Scientist: A tryptophan sits on a strand at this site, beside helices rich in leucine and phenylalanine. It belongs to our target, a DUF2867 domain-containing protein from Pseudomonadota.

The target sequence is: MNAIQTGELPLESLLRRHKAQGAFTDCYFIDVPGAIGHARYVEAFYTSAVFKVERFILRWLARKPSSDRQARELAAGRRDRFAAWTVEARATDQLLMCDFMNRTRSWLMSVELPQTGGATGTRLYFGSAVVPHQVSASGEGRLNWLFRSLMGFHEAYSKVLLWAAVARLKAIPHTPGDLA

The starting design, a 68-residue minibinder, is: MSESELRFRIGHALLGGFLIYLGFSVEETDRALSRVRDAFERGKSDEEIIAVAAEAVKELFEEAERRQ

A model of the two together, with the target as the first chain:
Amino acid sequence: MNAIQTGELPLESLLRRHKAQGAFTDCYFIDVPGAIGHARYVEAFYTSAVFKVERFILRWLARKPSSDRQARELAAGRRDRFAAWTVEARATDQLLMCDFMNRTRSWLMSVELPQTGGATGTRLYFGSAVVPHQVSASGEGRLNWLFRSLMGFHEAYSKVLLWAAVARLKAIPHTPGDLA
Amino acid sequence: MSESELRFRIGHALLGGFLIYLGFSVEETDRALSRVRDAFERGKSDEEIIAVAAEAVKELFEEAERRQ
């Protein structure tokens, strides 16, 4: 249950419409012990140490500051803009974010797993949709190769983000009085 | 390959992957990466290369904001 896996988008995923429209999509998941509420997962993702590096860059290089309070408001459904991202869609167990240029999507989903050995588990999903690159007939083979190479690093970063969210969950109290 | 070149290659790749993740096209990303590579090839220090990268990224965001 501790390994991040690559998989197919669930049929109910809010990201599927972008896949149908030709976007490159990916889907990563990890199974964790316990009942992890979706809002708690969203907060953990956007307050993780790795995501805070993105928030730092966006604050200083893009003038798009964000805070942990804003991440909690996003997770609770009280905020629709966070860092460089805007909510495109929500469901009880899903959050779909659109970048400020309307070109990529970031998607989070939480699924309760069947009880095994008397313990509840949760599957945590992270996926993205990335604008496909068009290769011109001449001189642009370099850009197509560059895009494919950078998608490898995009995959690595996506896995690190999911891992960091799981690590953050361990640091967030989930007693009723501490629930965020 | 030198330690300097290894650090540059890793940082260059991480920057490019991050820009794709944020929604920049491969053309926009290549413009920023080319500026950073040019600075490295001219023998700039690590601090200077980081400053070039920061300026290139900042300009990409400013350009994108003008389109909004």

How do they fit together?

Colleague: The binder's first helix places Y21 against that tryptophan, W85. Its second helix lies along target L143 and L146, and its third meets target L58, L61 and F100. These structures, and the effect of every mutation, are inferred from computer predictions rather than measured.

Scientist: The first candidate is T29->V + D30->R, in the second helix. How does it fare?

Colleague: It comes out behind in the prediction. V29 sits more snugly against target L150, but R30 loses the aspartate's salt bridge to R142 and its contact with L143. A positive charge near R142 may be the cost, though the mutations aren't tested separately.

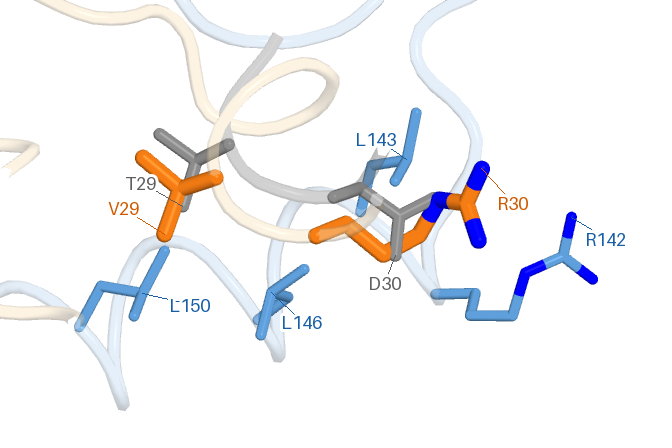
T29->V + D30->R near target R142, L143, L146 and L150, with old side chains gray, new ones orange and target residues blue. Each close-up shows one of several predicted models, with close polar atoms joined by dashes; the text counts only contacts that most of the models share.

Scientist: What about F61->L, in the third helix?

Colleague: That is predicted to bind far worse. The binder's F61 lies against target L58, A62 and F100. Leucine keeps A62 and F100 and touches the target's own L61, but loses L58. The broad ring probably fills this hydrophobic patch more completely.

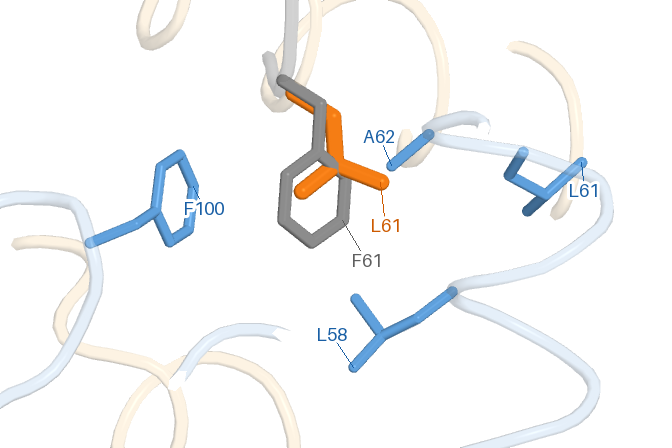
F61->L with target L58, L61, A62 and F100.

Scientist: And H12->V, in the first helix?

Colleague: The prediction is essentially unchanged. Neither histidine nor valine makes lasting contact with the target, so there seems little to gain or lose here.

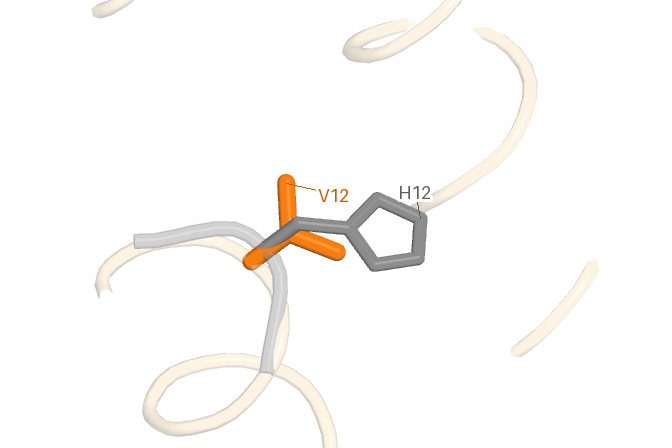
H12->V, with no target residue close enough to draw.

Scientist: What does F61->I do?

Colleague: It is computed to be strongly unfavorable. Like leucine, isoleucine touches target L61, A62 and F100 while giving up L58. Being hydrophobic is apparently not enough; the ring's size and shape seem to matter.

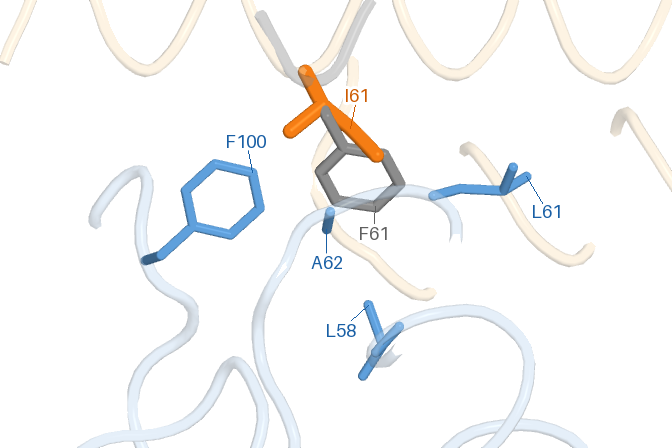
F61->I beside target L58, L61, A62 and F100.

Scientist: How about F18->L + Y21->W, both in the first helix?

Colleague: They come out about level with the starting design. L18 keeps target I57 but loses E54 and Y157. W21 retains the tyrosine's hydrogen bond to E54 and contact with W85, loses L161, and reaches S106, F126 and S128. The larger ring appears to fit, although a gain at one position could mask a loss at the other.

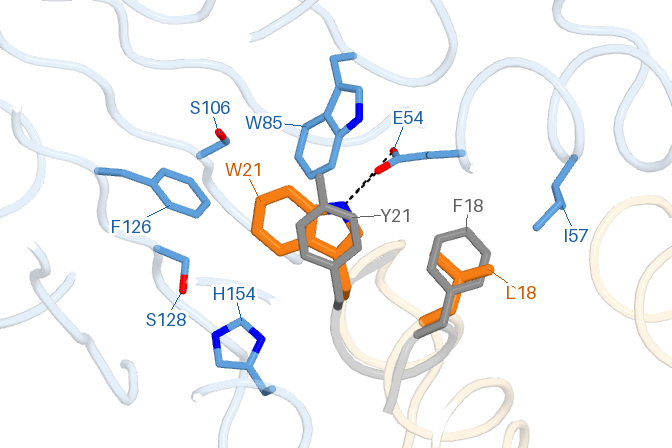
F18->L + Y21->W among target E54, I57, W85, S106, F126, S128 and H154.

Scientist: And E28->Q, in the second helix?

Colleague: Predicted binding is worse. The binder's E28 forms a salt bridge with target R103, whereas glutamine, similar in size but neutral, finds no steady partner. That points to the negative charge as the useful feature.

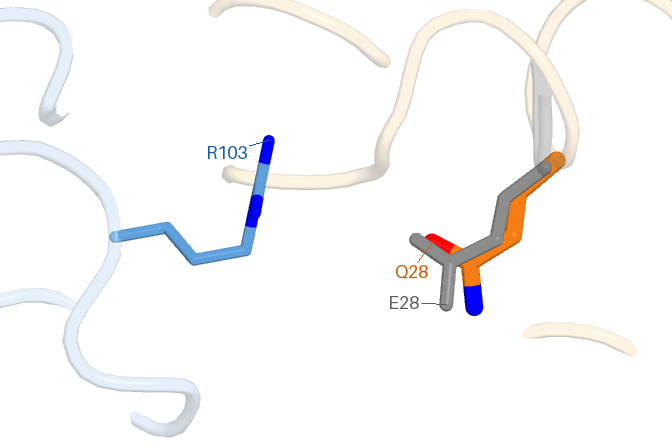
E28->Q beside target R103.

Scientist: What happens with A64->G, in the third helix?

Colleague: It is computed to be roughly neutral. Alanine's methyl group rests against target F100 and M101, and glycine only grazes them. That small contact seems dispensable.

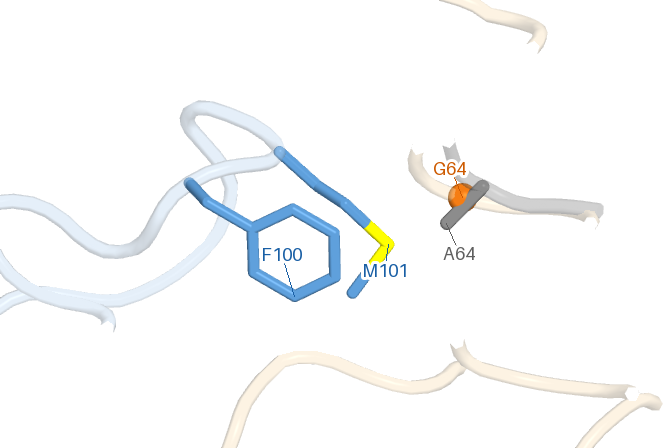
A64->G near target F100 and M101.

Scientist: Suppose we combine A13->F, in the first helix, with F61->I?

Colleague: The pair comes out behind in the prediction. F13 extends the alanine's contact with target F153 to S149 and L150, while I61 again loses L58. The setback is smaller than with F61->I alone, so F13 may compensate in part. The starting design is still the current lead.

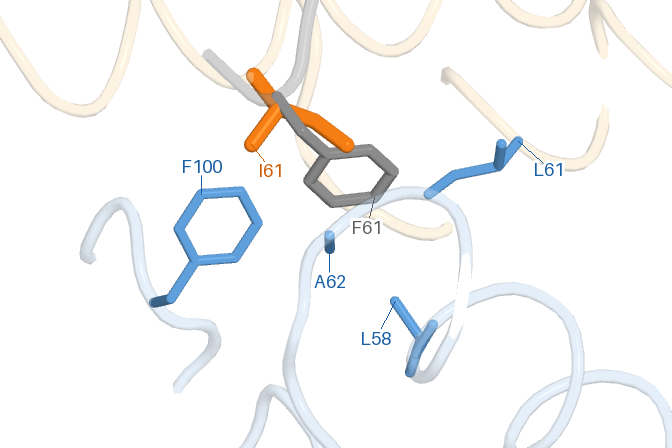
The F61->I mutation of this pair, with target L58, L61, A62 and F100.

Scientist: What about L22->A, in the first helix?

Colleague: This one is predicted to bind better and becomes the current lead. Alanine gives up the leucine's contact with target L58 and only brushes W85, D99, M101 and T104. Its neighbors change more: binder I20 gains V130, M151 and H154, and Y21 trades its hydrogen bond to E54 for bonds with T104 and S106. The smaller side chain may let the helix settle differently, enough to outweigh losses such as the salt bridge from binder D30 to R142.

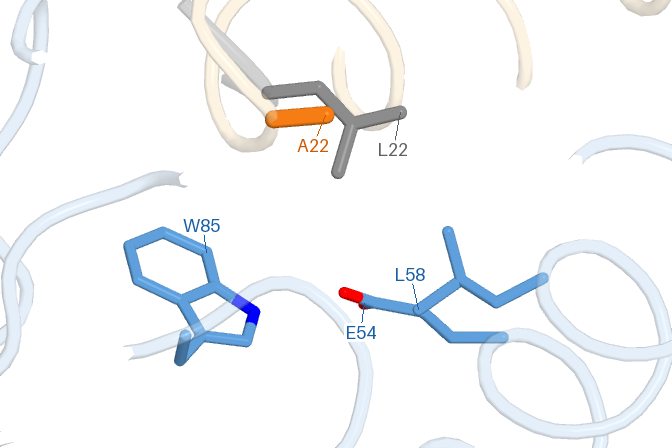
L22->A with target E54, L58 and W85.

Scientist: With A22 carried forward, what does Y21->V do?

Colleague: It falls far behind in the prediction. Tyrosine fills a pocket lined by target E54, W85, S106, F126, Y157 and L161. Valine touches only Y157 and has no side-chain group for hydrogen bonding. It probably leaves much of that pocket empty.

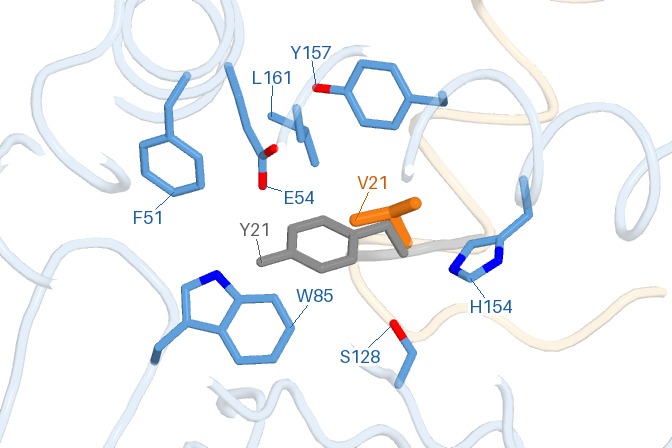
Y21->V among target F51, E54, W85, S128, H154, Y157 and L161.

Scientist: And F61->L + R67->K, in the third helix?

Colleague: Together they are computed to be highly unfavorable. Leucine again loses target L58, while lysine, like arginine, leaves a positive charge near target R103. Binder Q68 gains a hydrogen bond to the backbone of F100, without rescuing the result. Given the earlier effect of F61->L alone, the missing ring is the likely cause.

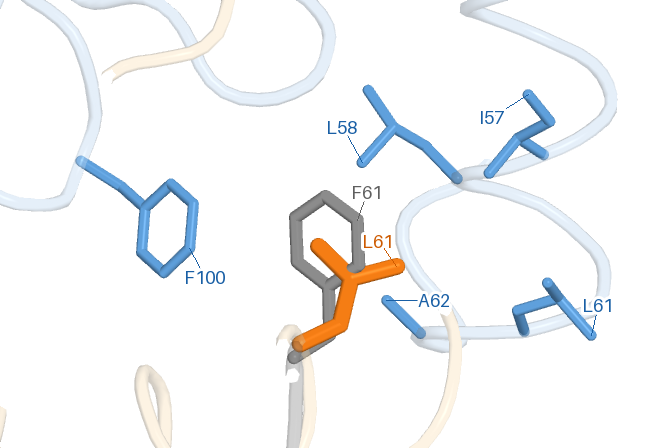
The F61->L mutation of this pair, beside target I57, L58, L61, A62 and F100.

Scientist: How does F18->K + G23->F fare, spanning the first helix and the following loop?

Colleague: It is predicted to bind much worse, and its placement on the target is too uncertain to read new contacts. In the current lead, F18 lies against target E54, I57 and Y157, and G23 makes a backbone hydrogen bond with R103. Burying a charge or crowding the loop could each be disruptive, but we can't tell which matters.

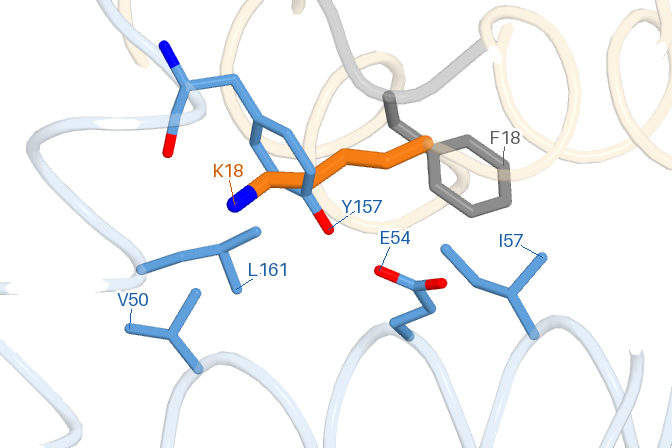
F18->K laid onto the earlier design's pose, with target V50, E54, I57, Y157 and L161.

Scientist: What about A22->K + E65->S, in the first and third helices?

Colleague: That candidate comes out well behind in the prediction. K22 gains a salt bridge with target E54, while S65 loses the glutamate's bridge to K64. Binder F18 also loses Y157, and I20 loses V130 and H154. A long side chain at 22 may undo the fit that alanine allows, though the change at 65 could contribute too.

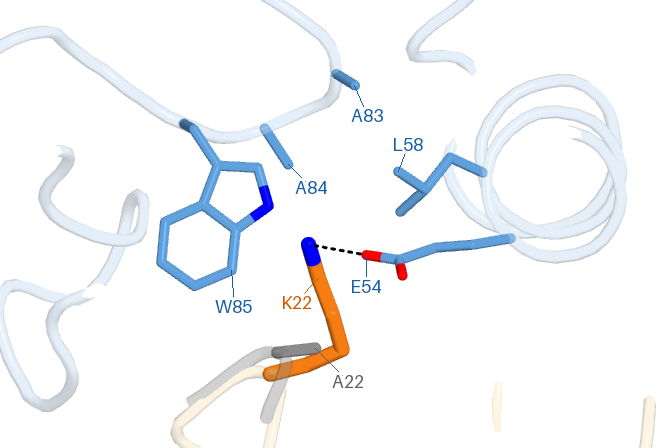
A22->K near target E54, L58, A83, A84 and W85.

Scientist: And F24->Y + E28->A, in the loop and second helix?

Colleague: Predicted binding is far worse, with no reliable placement of the binder. F24 normally rests against target M101, and tyrosine adds a polar hydroxyl there. Alanine cannot make E28's salt bridge with R103. Losing that charge fits the E28->Q result, but the tyrosine's share is unknown.

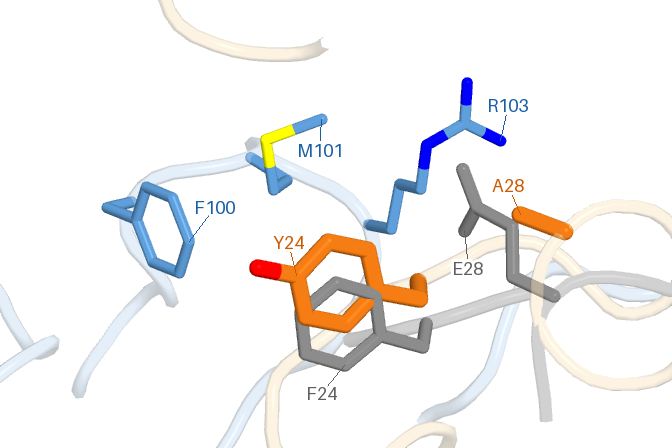
F24->Y + E28->A with target F100, M101 and R103.

Scientist: What does I20->Q + Y21->H do in the first helix?

Colleague: It comes out ahead in the prediction, so both mutations join A22 in the current lead. Q20 gives up the isoleucine's contacts with target V130, M151 and H154, but stays against L150 and hydrogen-bonds to its backbone. H21 keeps a ring against W85, Y157 and L161, and swaps the tyrosine's hydrogen bonds to T104 and S106 for one to E54. Binder F18 also gains L58. Well-placed polar groups may suit this partly polar pocket and its rim, though neither mutation can be credited alone.

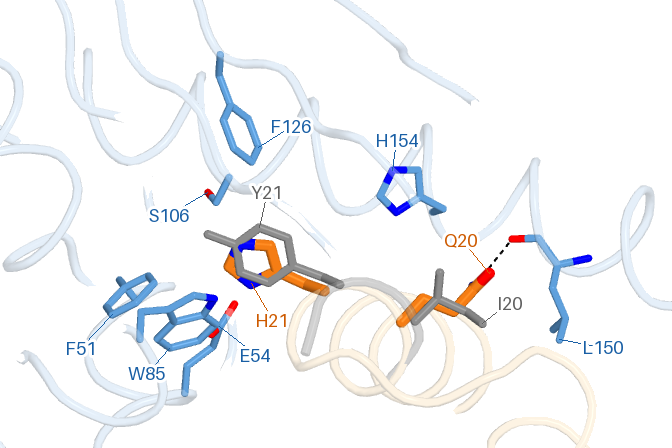
I20->Q + Y21->H among target F51, E54, W85, S106, F126, L150 and H154.

Scientist: And E27->F, in the second helix?

Colleague: It makes no real difference to predicted binding. Glutamate only skims target L143, while phenylalanine lies against both L143 and Q134. The contacts don't explain why that brings no gain, and the current lead keeps E27.

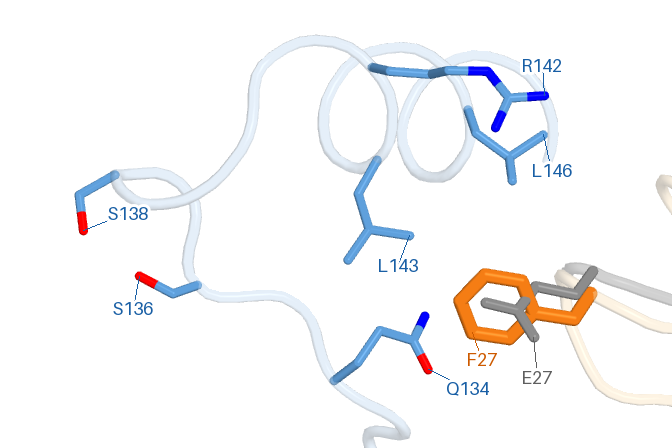
E27->F near target Q134, S136, S138, R142, L143 and L146.

Scientist: Which design is best overall?

Colleague: The one carrying I20->Q + Y21->H + L22->A. It is predicted to bind far better than the starting design, and its modelled interface is confident.

Its sequence is: MSESELRFRIGHALLGGFLQHAGFSVEETDRALSRVRDAFERGKSDEEIIAVAAEAVKELFEEAERRQ

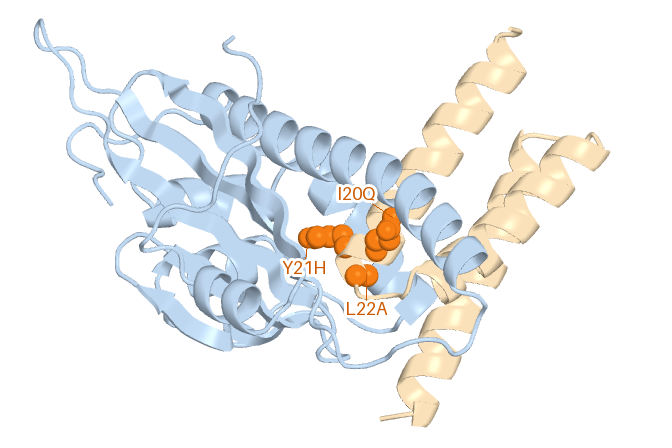
The whole final complex, with the target pale blue, the binder pale orange and side chains that differ from the start as orange spheres.

Scientist: So what does this target want from a binder?

Colleague: The predictions favor two ring-shaped anchors. One is phenylalanine at binder position 61, against target L58, A62 and F100. The other is a ring that can hydrogen-bond at 21, beside target W85, Y157 and E54. Histidine does best there when paired with glutamine at 20, next to a small alanine at 22.

They also favor a negative charge at 28, facing target R103. The best design retains F18, G23, F24, D30 and E65, each replaced only in combinations, so their individual importance is less certain. Binder positions 12, 27 and 64 tolerate the substitutions tried.

The predictions argue against smaller aliphatic side chains at 21 or 61, against neutralizing 28 and, more tentatively, against positive charges at 18, 22 or 30.